Designing a minibinder for the N-terminus of RepA

A tyrosine followed by three phenylalanines forms a distinctive aromatic loop on the target, the N-terminus of replication initiator protein A (RepA) from Enterocloster clostridioformis. All structures and binding effects here come from calculation, not experiment.

Target: MTDYMAIDTDLPPYFFFPWFLMDMDLTLTAKLTYALLLDRARLSQLNGWTDKAGRVYIIFPIEKIAEMLGKSMTTAKNVLAELETVGLIERRRQQFSKPNHIYVKLPDGQKFSHP

Starting 75-residue binder: SEEAERLFQGNLADIGRLLALVPDARRQIAALRAEGSPEAKRQIKEYRADLRILARALRRNFKAALRMRGIPVDD

Predicted structure:
């Protein structure tokens, strides 16, 4: 299966998997999903896509997340809820008919895996 | 500066962490195979999907590591 490369398609030099995920009580799918969202957020950061407060956000439709994971829509929804419950992401509702913004968060005092 | 070396070492650390996830996933698949229920079969499919994500991530990180050391890698 393939998809077209777009301006927001991420081709970073390598895939980040932060150390703090190893110690968290999360499902394997949730850890991988967070790392994939973080990977997308890095592209947004490089492109300067931020809100008014300077926080990086991504737009990643739930259907595409489910497809990327090879999982059902229900599984993708549950995984995002798991991540939001532990504070690793925040979803913000946008104006009518616009996709939600996803903010990827890190534990206090942490940076990306590498400066 | 030593930024390039930091990035290479960070990539190796990420490879190590991704690899560390594989044995647990394999153990859970083995346990589910022994159970053999229809739900266990669905859960095996879920773990296999996760392992495919891991494999793609590992391939990308290995290629990046080679590029960071000046070794040509196909796109």

Each design is compared with the parent sequence, the best so far. Replacements are always in the binder, and the residues they touch are the target's.

Q: Asn11, on the first helix, touches target Tyr14. Asn61, on the second, touches Tyr14 and Phe15 and hydrogen-bonds to the Phe15 backbone. What follows from Asn11→Val with Asn61→Val?

A: A large predicted loss, with no reliable bound arrangement. Valine's side chain cannot hydrogen-bond, which may matter at position 61.

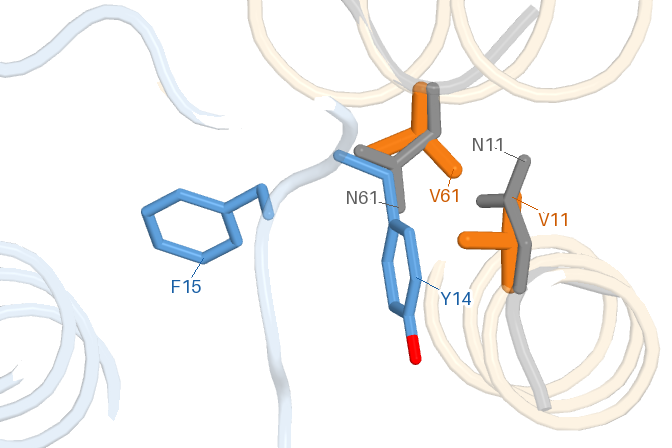
Asn11→Val and Asn61→Val overlaid on the parent's pose by Tyr14 and Phe15, with old side chains gray, new ones orange and target residues blue. Only one of the repeated predictions is pictured each time, with dashes for its possible hydrogen bonds; only those that persist from model to model count as bonds in the text.

Q: Leu18 rests against target Phe15 and Phe17, and Leu21 against Phe17, Met22 and Leu28. How do Leu18→Ala and Leu21→Val fare?

A: The design is far inferior by the score and cannot be placed with confidence. Shorter side chains probably leave this hydrophobic patch underfilled.

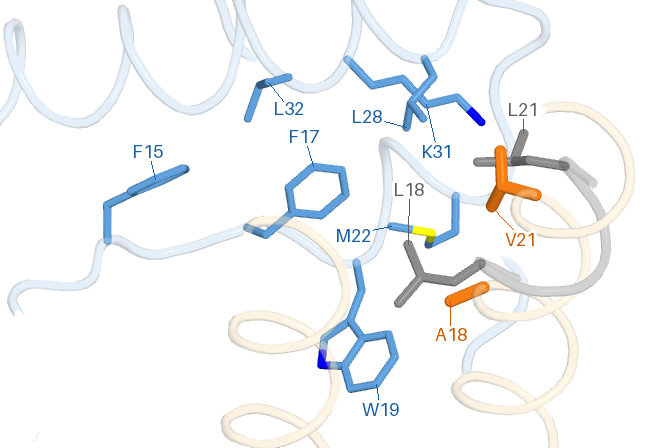
Leu18→Ala and Leu21→Val near target Phe15, Phe17, Met22 and Leu28.

Q: Arg17 hydrogen-bonds to the target's Phe17 backbone and touches Phe17, Pro18, Trp19 and Met22. Ala49 grazes Leu69, Gly70 and Lys71. What about Arg17→Ile with Ala49→Trp?

A: Binding is much less likely, by the model, and no clear complex emerges. Isoleucine lacks arginine's hydrogen-bond donors, and tryptophan may crowd its neighbors.

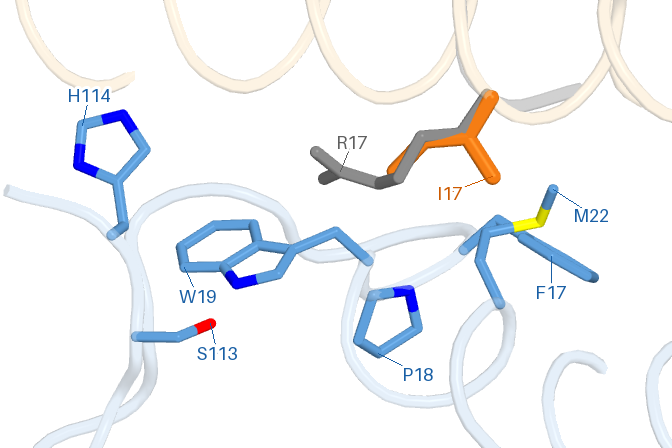
Arg17→Ile beside target Phe17, Pro18, Trp19 and Met22.

Q: Ala49 brushes the target around Gly70, and Ala64 brushes Tyr14. What do Ala49→Thr and Ala64→Glu do?

A: They are predicted to be very harmful, leaving the docking uncertain. Such light contacts do not explain the result.

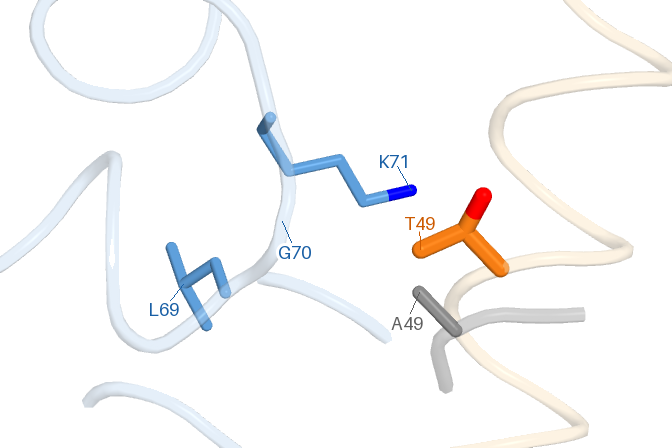
Ala49→Thr beside target Leu69, Gly70 and Lys71.

Q: Asp14 touches target Tyr14, Phe16 and Phe17 and hydrogen-bonds to the Phe17 backbone. Leu54 meets Leu32. How do Asp14→Glu and Leu54→Gln compare?

A: The predicted loss is large, with no dependable pose. Glutamate may overreach the backbone, while glutamine puts a polar group against a leucine.

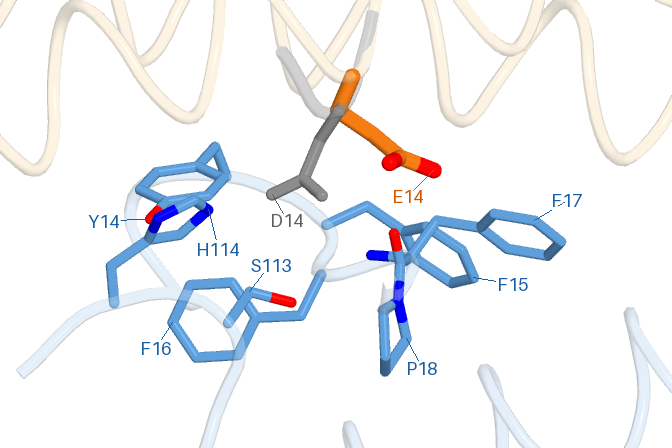
Asp14→Glu overlaid on the parent's pose by target Tyr14 through Pro18.

Q: Arg17 and Asn61 hydrogen-bond to the backbone of target Phe17 and Phe15, respectively. What happens with Arg17→Val and Asn61→Phe?

A: By the score, this design is far inferior, and its placement is unresolved. Neither new side chain can make those bonds, a plausible cause.

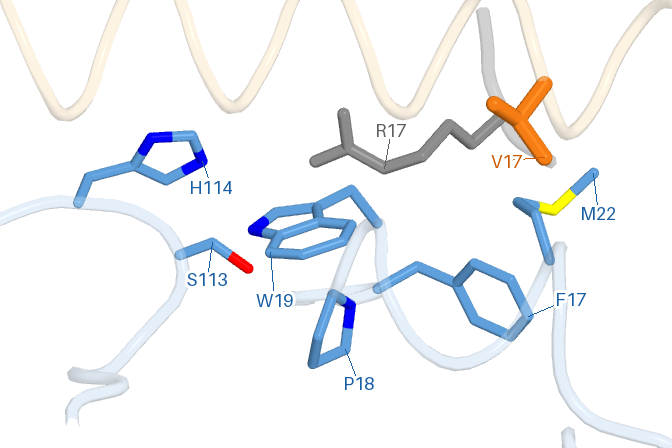
Arg17→Val overlaid on the parent's pose by target Phe17, Trp19 and Met22.

Q: Asp14 bonds to the target's aromatic loop. Asp50 touches Leu28, Thr29 and Leu32, hydrogen-bonds to Thr29 and forms a salt bridge with Lys71. What of Asp14→Asn with Asp50→Ile?

A: The pair is predicted to be very harmful, and the model settles on no complex. Isoleucine can keep neither of Asp50's polar interactions, making it the likelier cause.

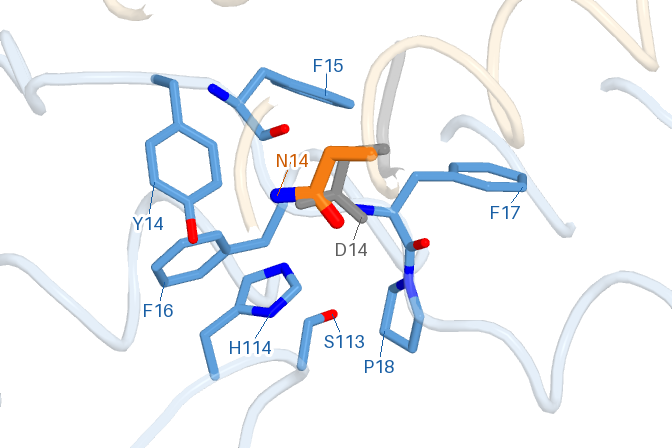
Asp14→Asn overlaid on the parent's pose by target Tyr14, Phe16 and Phe17.

Q: Leu18 and Leu21 both lean on target Phe17. How do Leu18→Val and Leu21→Ala turn out?

A: The design is much less likely to bind, by the model, and lacks a trustworthy pose. Both ways of shortening these leucines fare poorly, suggesting that at least one needs its reach.

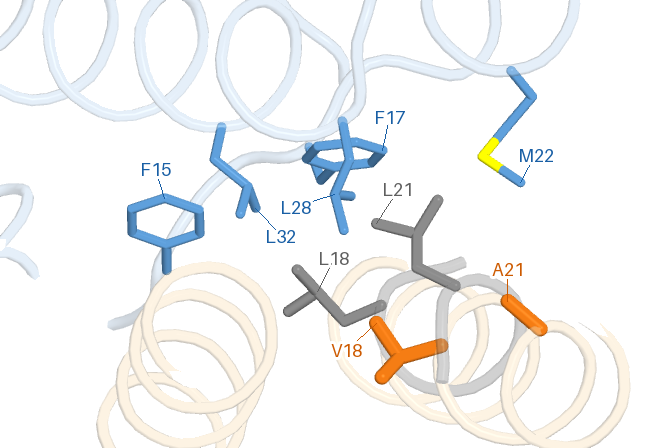
Leu18→Val and Leu21→Ala overlaid on the parent's pose by target Phe15, Phe17 and Leu28.

Q: Leu21 contacts target Phe17, Met22 and Leu28, and Asn61 bonds to the Phe15 backbone. What comes of Leu21→Asn with Asn61→Ser?

A: A large predicted loss, with the binder's position unclear. Asparagine suits an oily patch poorly, and serine may be too short to reach the backbone.

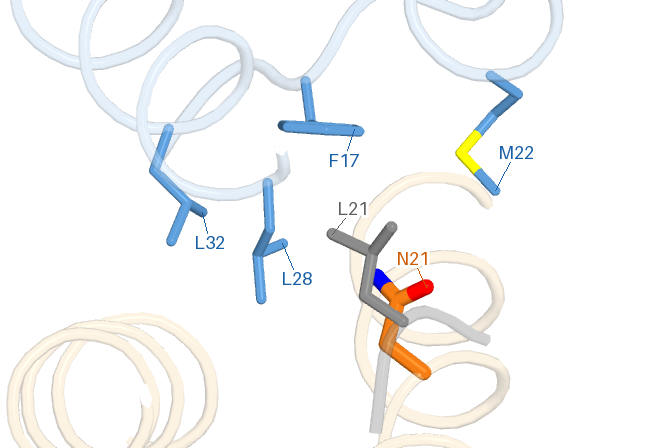
Leu21→Asn overlaid on the parent's pose by target Phe17, Met22 and Leu28.

Q: Leu7 only skims target Tyr14, and Ala57 sits against Phe15. What is the effect of Leu7→Glu with Ala57→Val?

A: The design is far superior by the score and becomes the parent sequence. Glu7 touches Pro13, Val57 keeps the Phe15 contact, and Ala49 now rests on Lys71. Arg17 stops packing against Phe17, and Asn61 and binder Met68 leave Tyr14. Valine may fill the space by Phe15 better, and glutamate may suit the interface's edge, but their contributions cannot be separated.

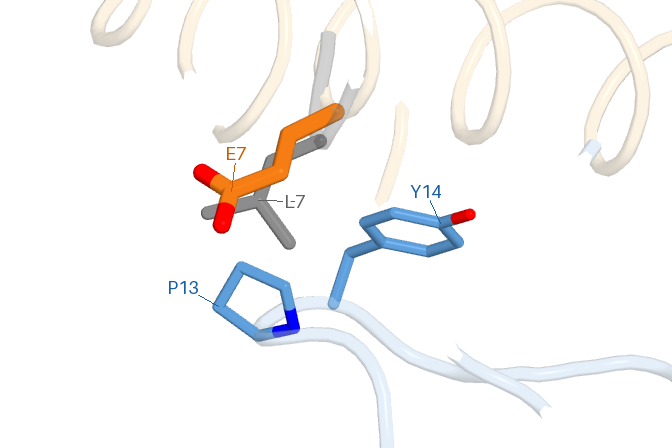
Leu7→Glu beside target Pro13 and Tyr14.

Q: Asn11 now touches target Tyr14 and hydrogen-bonds to it through the binder's backbone. Asp14 touches Tyr14, Phe16 and Phe17 and bonds to the Phe17 backbone. What do Asn11→Leu and Asp14→Asn bring?

A: A predicted gain, and this becomes the parent sequence. Both positions keep their contacts, and Asn14 adds a hydrogen bond to the Phe15 backbone, plausibly because an amide can donate as well as accept. Leucine may suit the tyrosine ring. Binder Arg56 also bonds to the backbone of target Met68, and the binder's own Met68 returns to Tyr14. The earlier loss with Asn14 may therefore reflect Ile50, though the parent differed too.

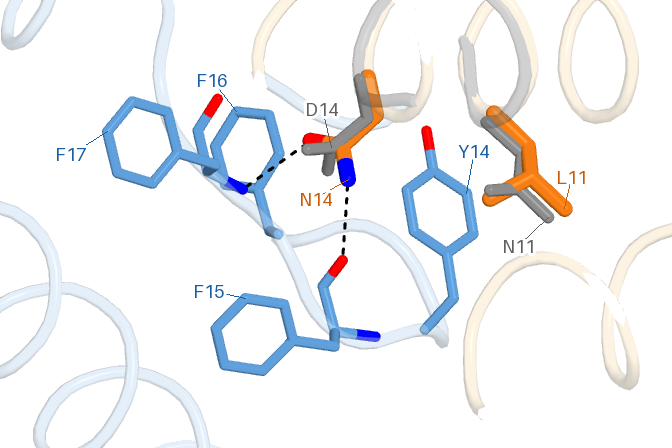
Asn11→Leu and Asp14→Asn beside target Tyr14 through Phe17.

Q: Arg17 bonds to the target's Phe17 backbone and touches Trp19 and Met22. Glu46 holds Lys71 by a salt bridge and a backbone hydrogen bond. How do Arg17→Met and Glu46→Arg fare?

A: They are predicted to be very harmful, and no convincing complex forms. Methionine cannot replace arginine's bond, and Arg46 probably repels Lys71.

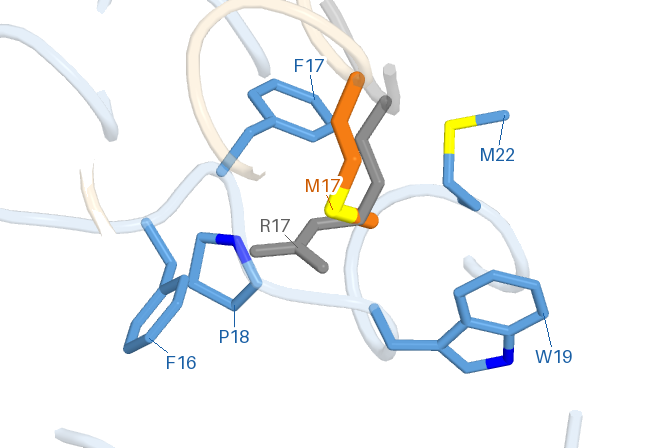
Arg17→Met beside target Phe17, Trp19 and Met22.

Q: Arg56 bonds to the backbone of target Met68, and Val57 touches Phe15. What about Arg56→Gln with Val57→Phe?

A: The pair is predicted to be harmless but no real improvement, so the parent sequence stays. Phe57 reaches Phe15, Leu32, Ala35 and Leu36, while Gln56 makes no lasting contact. Binder Leu18, Tyr47 and Leu54 lose Phe15, Leu28 and Leu32, respectively, so gains and losses may cancel.

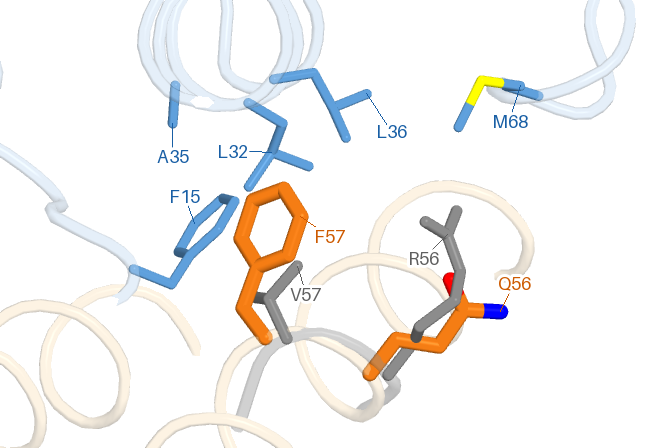
Arg56→Gln and Val57→Phe among target Phe15, Leu32, Ala35, Leu36 and Met68.

Q: Arg17 bonds to the target's Phe17 backbone, and binder Met68 touches Tyr14. What follows from Arg17→Trp with Met68→Leu?

A: The design is inferior by the score. Trp17 still touches Trp19 and Met22 but loses the hydrogen bond, and Leu68 has no persistent contact. Asn61 gains packing against Phe15, but the bonds from Asn14 to Phe15 and Arg56 to target Met68 disappear. Lost backbone bonding may account for the decline.

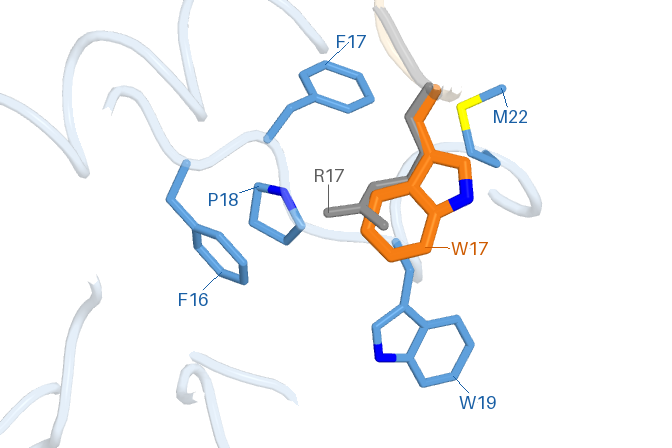
Arg17→Trp beside target Phe17, Trp19 and Met22.

Q: Arg17 contacts target Phe17, Trp19 and Met22, while Asp50 bonds to Thr29 and pairs with Lys71. How does Arg17→Trp do alongside Asp50→Gln?

A: It is far less likely to bind, by the model, with no credible pose. The previous design kept a pose with Trp17, so suspicion falls on Gln50, which is longer than aspartate and uncharged.

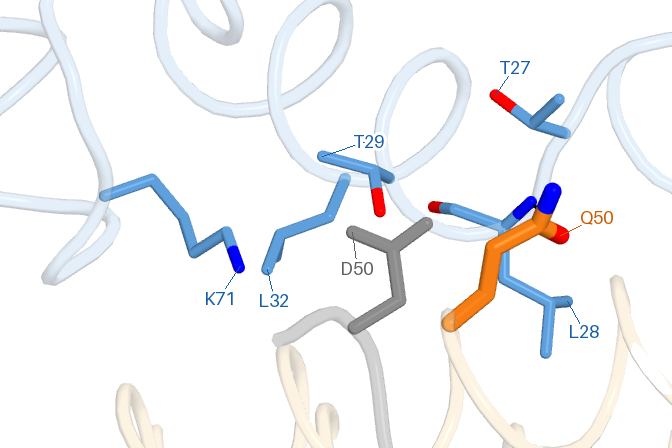
Asp50→Gln beside target Leu28, Thr29, Leu32 and Lys71.

Q: Gly10 hydrogen-bonds through its backbone to target Tyr14, and Glu39 has no regular target contact. What do Gly10→Ala and Glu39→Lys change?

A: The design is about level by the score and is not carried forward. Ala10 merely grazes Tyr14 and Ser113, Lys39 stays out of contact, and Glu7 leaves Pro13. These peripheral contacts seem to matter little.

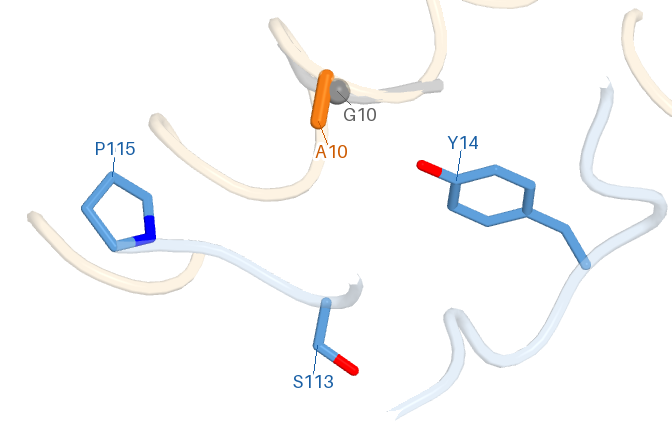
Gly10→Ala near target Tyr14, Ser113 and Pro115.

The best design carries Leu7→Glu, Asn11→Leu, Asp14→Asn and Ala57→Val. It is far superior to the start by the score, with a confidently predicted interface.

Final binder: SEEAEREFQGLLANIGRLLALVPDARRQIAALRAEGSPEAKRQIKEYRADLRILARVLRRNFKAALRMRGIPVDD

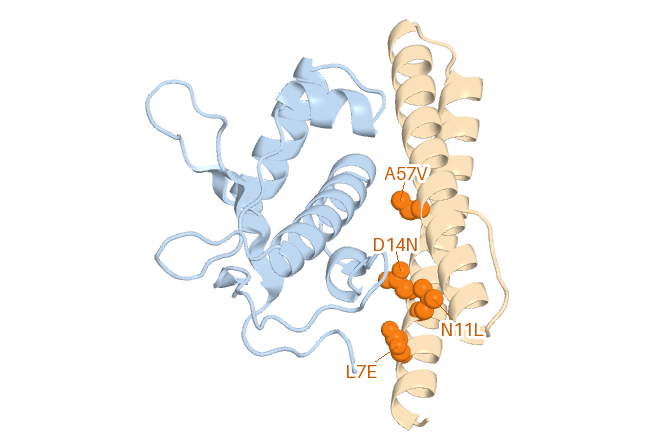
The final complex, with the target pale blue, the binder pale orange and the replaced side chains as orange spheres.

The predictions favor a binder that hydrogen-bonds to the backbone of the target's aromatic loop, using Asn14, Arg17 and Asn61, and covers its rings with hydrophobic side chains: Leu11 on Tyr14, Val57 on Phe15, and Leu18 and Leu21 around Phe17. On the second helix, they favor Ile53 and Leu54 against target Leu32, and the acids Glu46 and Asp50 facing Lys71, with Asp50 also bonding to Thr29.

They argue against shortening the leucines at 18 and 21, giving up the backbone bonds, or removing negative charge near Lys71. Extra bulk at 57 shows no net benefit in the one pairing tried. Because every design changes two positions, each single-residue preference remains an inference.